Scientist: The target is a glycosyltransferase family 1 protein from Hymenobacter sp.: MLHFGYYGRLIPEKGIEVLRQLSEDPTVAGIEFHIWGEGEAYQADFFARHPQLRYHGPFAGRSELQAVLSGLDAYLLLSTHPEGLPIALLEVMSTGLPWLATDRGGVADIACDPLATRVIPMTSTYPEIKAAVLALAADIRAGRVSRTAQKALYATTFSSQVLVQRWRETLGLPPATR

The starting design is a 69-residue minibinder: KINLVPDEELMKKIKSDRKVLRKAAKESLKNMAEFIKRGLDDKEELKEDMYEIFKSVGLEELVDKYLNQ

Co-folded model of the target and the binder:
Amino acid sequence: MLHFGYYGRLIPEKGIEVLRQLSEDPTVAGIEFHIWGEGEAYQADFFARHPQLRYHGPFAGRSELQAVLSGLDAYLLLSTHPEGLPIALLEVMSTGLPWLATDRGGVADIACDPLATRVIPMTSTYPEIKAAVLALAADIRAGRVSRTAQKALYATTFSSQVLVQRWRETLGLPPATR
Amino acid sequence: KINLVPDEELMKKIKSDRKVLRKAAKESLKNMAEFIKRGLDDKEELKEDMYEIFKSVGLEELVDKYLNQ
Repeated sequence: MLHFGYYGRLIPEKGIEVLRQLSEDPTVAGIEFHIWGEGEAYQADFFARHPQLRYHGPFAGRSELQAVLSGLDAYLLLSTHPEGLPIALLEVMSTGLPWLATDRGGVADIACDPLATRVIPMTSTYPEIKAAVLALAADIRAGRVSRTAQKALYATTFSSQVLVQRWRETLGLPPATR
Repeated sequence: KINLVPDEELMKKIKSDRKVLRKAAKESLKNMAEFIKRGLDDKEELKEDMYEIFKSVGLEELVDKYLNQ
């Protein structure tokens, strides 16, 4: 049994309806779908009507975030509308957890490992999203997705030390000794 | 759109235009502040690094402004 999840604001634009549809699709085998967060449009009565989408409430703080991510096999961000790059994808990446996200601007720029960071068009239909979810699941089960490689790519590509070094280069300063 | 790393075109403008330099510095520090808030980076380590960097161009006050929150 794999565990795929989303955490963040619970608004329609974050693709909550797609997550619900996946969780209730009888042809999506061997994957449990989990959700954390809060939002006016998705409250306790909604989740009581849709128990296959496993609702865990909101959480706060780094230690709770670590517990959430350690229980998942992948993170899903299936937004249906344009918005800025969500920092959550970088949070997830920093732990080595793979993710699948719709391309809502800037996401393709951080999708460095085609196995661990997967991007699909924001115009993707439900069957296309489902196919991408099942393909990610198959690759995780086959051991083709490396969390160690994902974590290393984050550290060398997106950690603030990369930005520190880029500023040093831009301003003509020597590389940091650390 | 998050500007995590200045691209080459922005880097060229930074060297020739102080308004562009100051704006890019603010954006970078705001992004770093968010990383600190999310626990992705160590606050004191980043403050030390960025203070050294921006002191070289007289912008060190921005580090205190954006990374002490």

Where do they meet?

Colleague: Binder side chains from all three helices surround target Trp167. Nearby, binder Phe35 and Arg38 cover a patch formed by target Ile87, Leu90 and Glu91. Every structure and binding verdict here is computed, not measured.

Scientist: Take that as the working design. Does changing binder leucine 46 to lysine improve, impair or maintain binding?

Colleague: It is predicted to impair it severely. Leu46, in helix 3, rests against target Ser160, and the mutant has no reliable bound structure. A charge may be hard to accommodate there, so leucine stays.

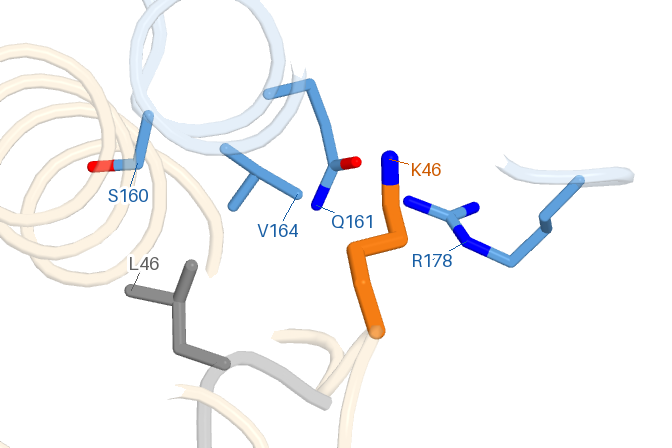
Leucine 46 (gray) to lysine (orange), overlaid on the earlier pose, with target Ser160 and Val164 in blue. These views use one predicted model apiece and draw its polar contacts as dashes; the discussion ignores those that don't recur across predictions.

Scientist: In which direction does valine 5 to isoleucine push binding?

Colleague: Nowhere; the prediction stays about level. Either residue, in the opening loop, lies against target Arg166, although binder Pro6 loses contact with target Trp167 in the mutant. Valine stays.

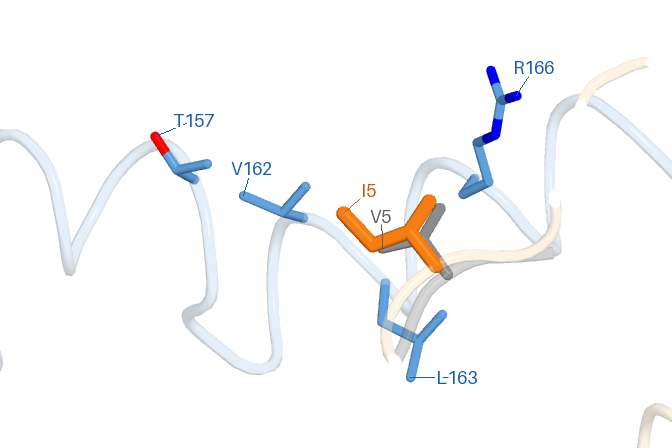
Valine 5 to isoleucine, with target Leu163 and Arg166.

Scientist: Does arginine 38 to leucine tend to improve or spoil binding?

Colleague: It tends to spoil predicted binding. Arg38, in helix 2, touches target Ile87 and forms a salt bridge with target Glu91. Leucine keeps only the Ile87 contact. Binder Gly39 gains a backbone hydrogen bond to target Arg62, but that apparently cannot replace the charge pair. Arginine stays.

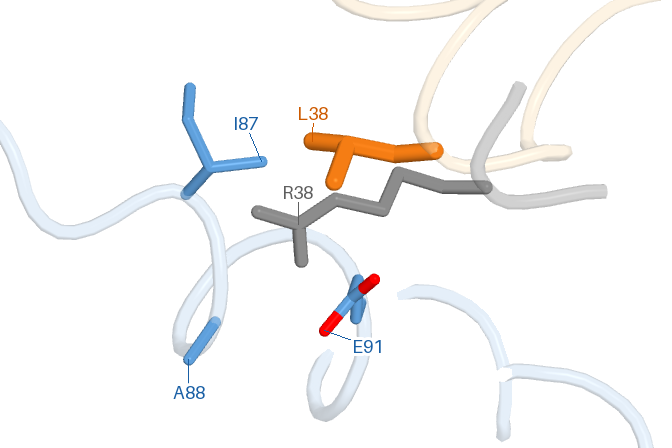
Arginine 38 to leucine, with target Ile87 and Glu91.

Scientist: Estimate the combined effect of leucine 40 to phenylalanine, isoleucine 53 to arginine and valine 57 to serine.

Colleague: Predicted binding is badly impaired, and none is kept. Loop residue Leu40 touches target Glu91. In helix 3, Ile53 nestles among target Val164, Trp167, Arg168 and Leu173, while Val57 meets target Leu171. The mutant cannot be placed with confidence. Making that hydrophobic face polar is a plausible cause, but the substitutions cannot be judged separately.

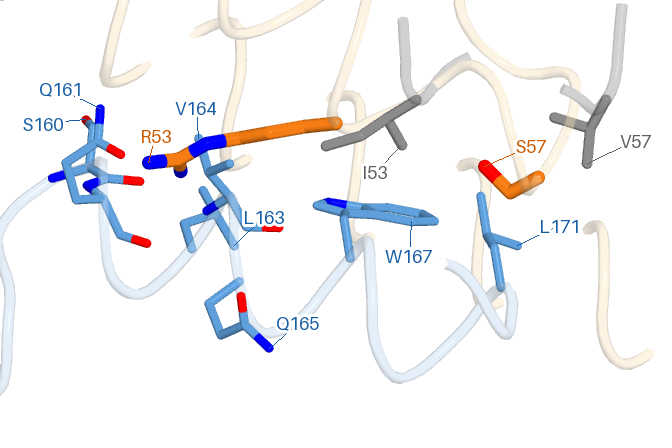
Isoleucine 53 to arginine and valine 57 to serine, overlaid on the earlier pose, with target Val164, Trp167 and Leu171.

Scientist: Which way do alanine 25 to proline, phenylalanine 35 to leucine and leucine 46 to isoleucine together push binding?

Colleague: Sharply downward in the prediction, so all are dropped. Originally these residues touch target Trp167, Ile87 with Leu90, and Ser160, respectively; afterward no dependable pose emerges. Proline may disrupt helix 2, though this mutant doesn't isolate it.

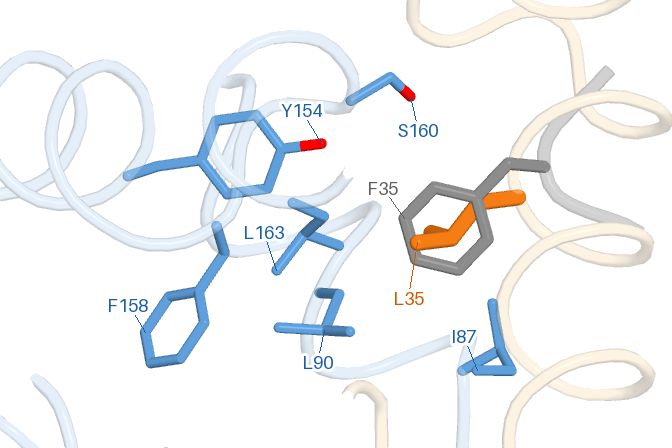
Phenylalanine 35 to leucine, with target Ile87 and Leu90.

Scientist: Tell me whether glycine 39 to arginine tends to improve or spoil binding.

Colleague: It is expected to spoil it. Gly39, in the loop after helix 2, just grazes target Arg62, and the mutant's placement is uncertain. The turn may need glycine's small size or backbone freedom. Glycine stays.

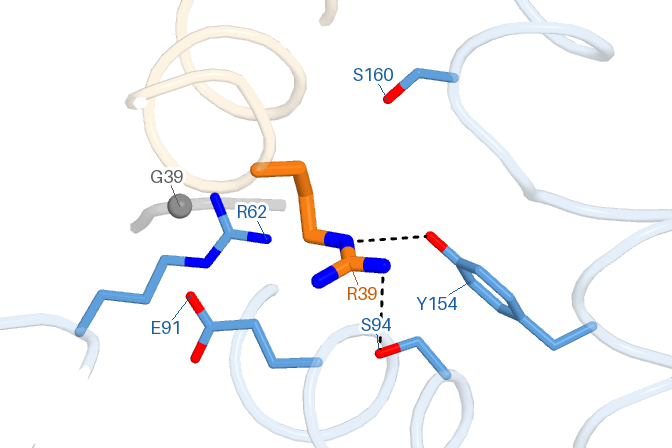
Glycine 39 to arginine, with target Arg62 and Glu91.

Scientist: Does aspartate 41 to methionine improve, impair or maintain binding?

Colleague: It likely improves it, by the prediction. Asp41, in that same loop, hydrogen-bonds to target Ser160. Methionine gives up the bond but still touches Ser160 and reaches target Leu163, suggesting that hydrophobic packing is worth more here. Elsewhere, binder Leu4 and Pro6 gain contacts with target Leu85 and Thr170, while binder Lys15 and Leu46 lose packing. Met41 enters the working design.

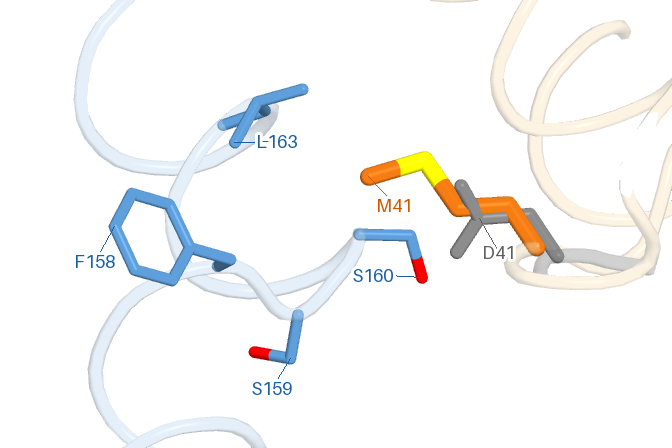
Aspartate 41 to methionine, with target Ser160 and Leu163.

Scientist: In which direction does glycine 39 to tyrosine push binding?

Colleague: Far downward, as modelled. Where glycine only brushes target Arg62, tyrosine lies against target Glu91 and hydrogen-bonds to its backbone. But the binder's opening loop rearranges its contacts: despite some gains, Leu4 leaves target Phe158 and Pro6 loses its backbone hydrogen bond to target Arg166. Bulk here may shift how the binder sits. Glycine remains.

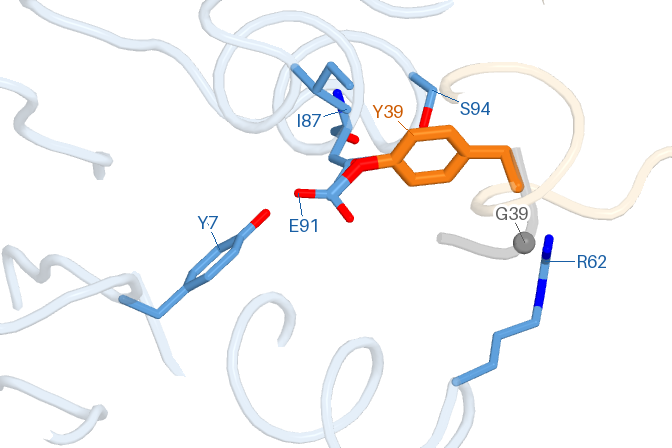
Glycine 39 to tyrosine, with target Arg62 and Glu91.

Scientist: Would phenylalanine 35 to tryptophan tend to improve or spoil binding?

Colleague: It tends to spoil computed binding, and isn't kept. Tryptophan retains the contacts with target Ile87 and Leu90 and adds target Leu163, so the contacts alone don't explain it. The larger rigid ring may fit awkwardly.

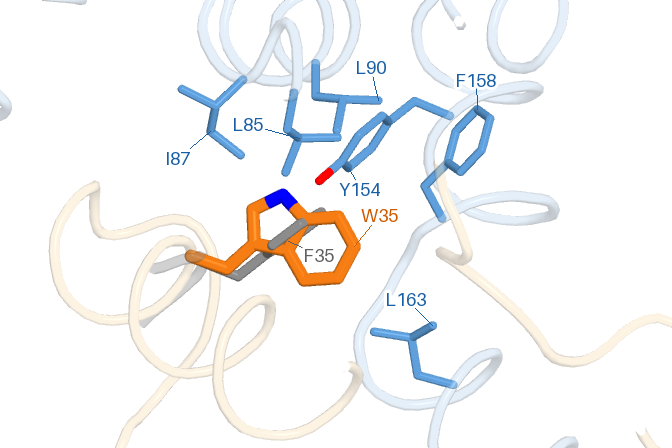
Phenylalanine 35 to tryptophan, with target Ile87, Leu90 and Leu163.

Scientist: Estimate what methionine 41 to valine does to binding.

Colleague: It is predicted to impair it. The short, branched valine touches target Ser160 but misses target Leu163, which supports the idea that reach matters. A salt bridge between binder Glu48 and target Arg178 also disappears. Methionine stays.

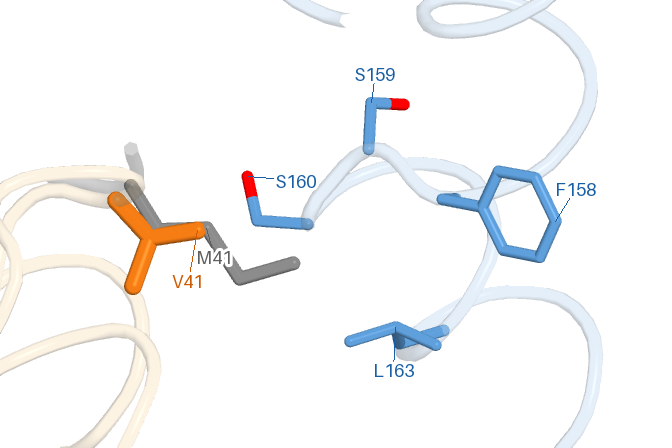
Methionine 41 to valine, with target Ser160 and Leu163.

Scientist: Which way does arginine 38 to isoleucine move binding?

Colleague: Downward, in the prediction. Isoleucine preserves the packing against target Ile87 and Glu91 and a backbone hydrogen bond to target Arg62, but cannot form the salt bridge. As with leucine, the missing charge seems responsible. Arginine remains.

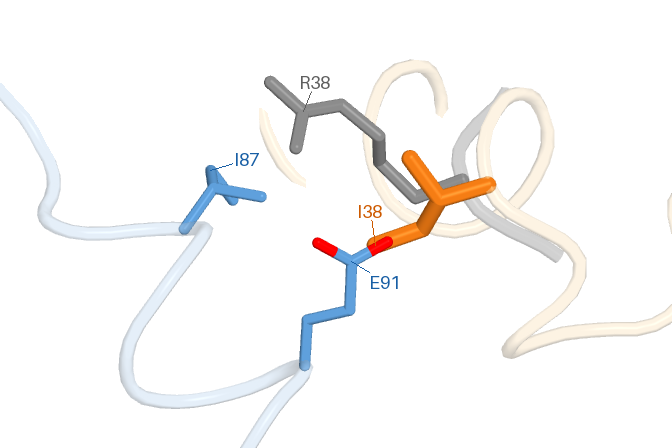
Arginine 38 to isoleucine, with target Ile87 and Glu91.

Scientist: Does glycine 39 to methionine tend to help or spoil binding?

Colleague: It spoils modelled binding badly and is discarded. Methionine turns a glancing contact into packing against target Arg62 and Glu91. Yet, as with tyrosine, new contacts elsewhere come with the opening loop losing interactions with target Phe158, Leu163 and Arg166. Charged, aromatic and flexible nonpolar replacements all fare worse, suggesting that this turn needs glycine itself.

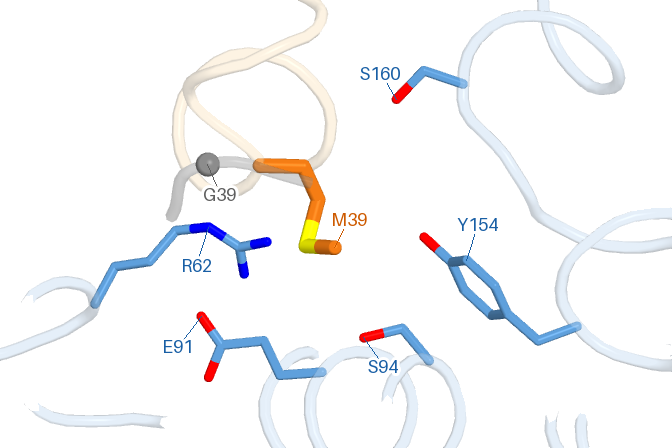
Glycine 39 to methionine, with target Arg62 and Glu91.

Scientist: Does methionine 11 to isoleucine improve, impair or maintain binding?

Colleague: It is expected to maintain it. Both side chains reach from helix 1 to target Thr170, so either hydrophobic shape seems adequate. The working design keeps methionine.

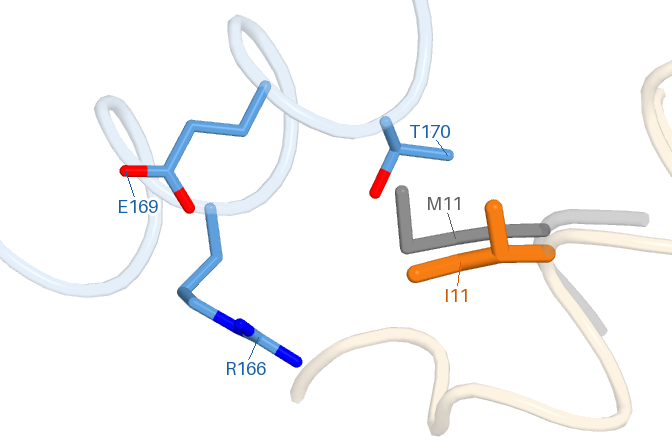
Methionine 11 to isoleucine, with target Arg166 and Thr170.

Scientist: In which direction does phenylalanine 35 to methionine push binding?

Colleague: Upward, as computed. Methionine touches the same target residues, Ile87 and Leu90, but may settle between them more easily than a ring. Binder Leu4, Val5 and Leu40 gain contacts with target Leu163, Trp167 and Leu90, respectively, although binder Glu48 loses its salt bridge to target Arg178. Met35 is carried forward.

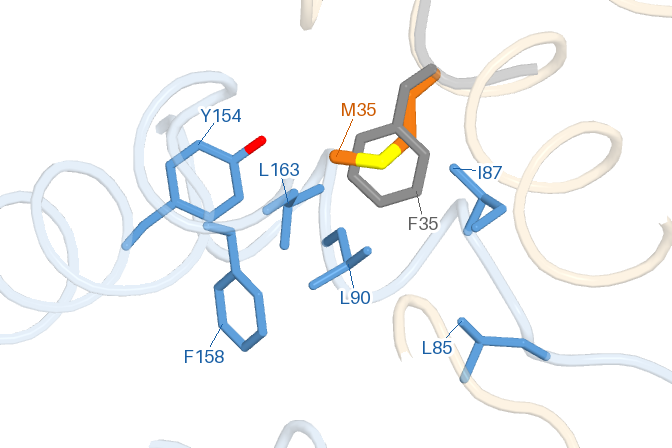
Phenylalanine 35 to methionine, with target Ile87 and Leu90.

Scientist: Do lysine 1 to serine, leucine 10 to glutamine and methionine 32 to tyrosine together tend to improve or spoil binding?

Colleague: They tend to improve predicted binding, and all join the working design. Position 1 merely skims the target, at Gly105 before and Gly106 after, and position 10 in helix 1 makes no lasting contact either way. In helix 2, Tyr32 keeps methionine's contact with target Leu163 and adds packing and a hydrogen bond with target Trp167. Binder Ala24 also meets that tryptophan, while binder Leu4 and Val5 shed some contacts. Tyrosine's ring and hydroxyl plausibly suit this spot, but the gain can only be assigned to the group.

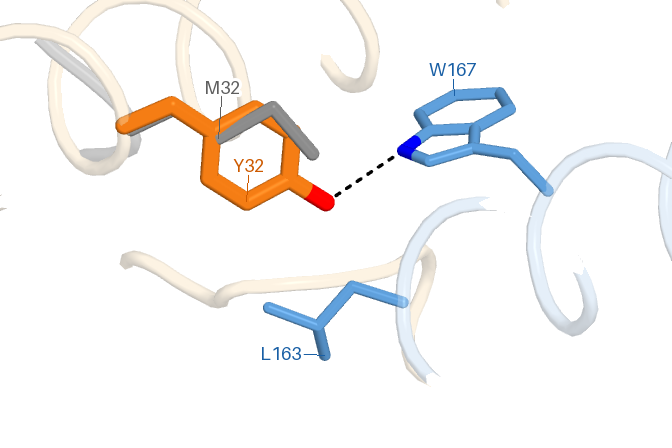
Methionine 32 to tyrosine, with target Leu163 and Trp167.

Scientist: Estimate the effect of leucine 46 to isoleucine alone.

Colleague: Predicted binding is roughly maintained, so leucine stays. It now only brushes target Ser160 and Val164. Isoleucine packs against Ser160, and binder Glu45 gains a hydrogen bond to that serine, without clear benefit. Given the lysine mutant, staying nonpolar may matter more than exact shape.

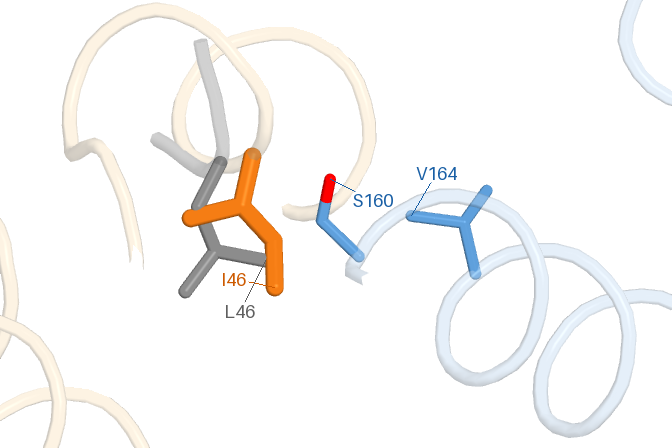
Leucine 46 to isoleucine, with target Ser160 and Val164.

Scientist: Which way does lysine 23 to glutamate push binding?

Colleague: Nowhere; modelled binding stays put. Neither residue at this helix 2 position holds a contact with the target, which probably explains why reversing the charge matters little. Lysine stays.

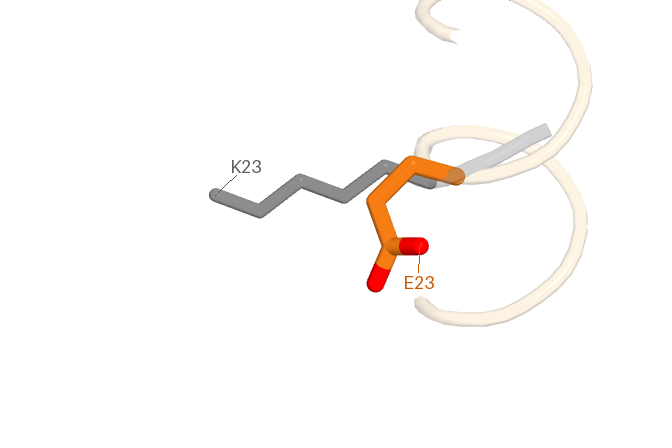
Lysine 23 to glutamate, with no target residue close enough to be drawn.

Scientist: Which design is best overall?

Colleague: The one carrying Ser1, Gln10, Tyr32, Met35 and Met41. Its interface is confidently modelled, and it is predicted to bind far better than the start: SINLVPDEEQMKKIKSDRKVLRKAAKESLKNYAEMIKRGLMDKEELKEDMYEIFKSVGLEELVDKYLNQ

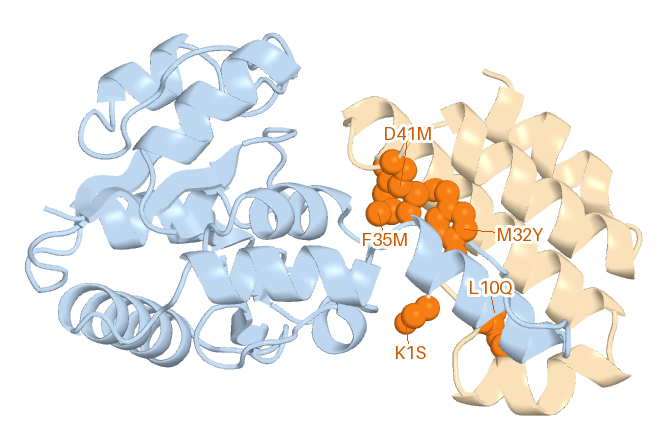
The final complex, with the target pale blue, the binder pale orange and side chains that differ from the start as orange spheres.

Scientist: So what does this target want from a binder?

Colleague: The predictions favor a largely hydrophobic cradle around target Trp167, built from binder Pro6, Ile14, Ala24, Met50, Ile53 and Phe54, with hydrogen bonds from binder Ser28 and Tyr32. Binder Ile2 and Leu4 extend the nonpolar surface over target Leu85. They also favor flexible methionine over an aromatic ring at 35, against target Ile87 and Leu90, a nonpolar side chain at 41 long enough to reach target Leu163, and arginine at 38 to pair with target Glu91.

They argue against replacing binder Gly39, removing the charge at 38 or putting lysine at 46. Proline in helix 2 and polar residues at 53 and 57 look risky too, though that evidence comes only from combined substitutions. Extra contacts alone are a poor guide: bulky residues at 35 and 39 add them while predicted binding falls.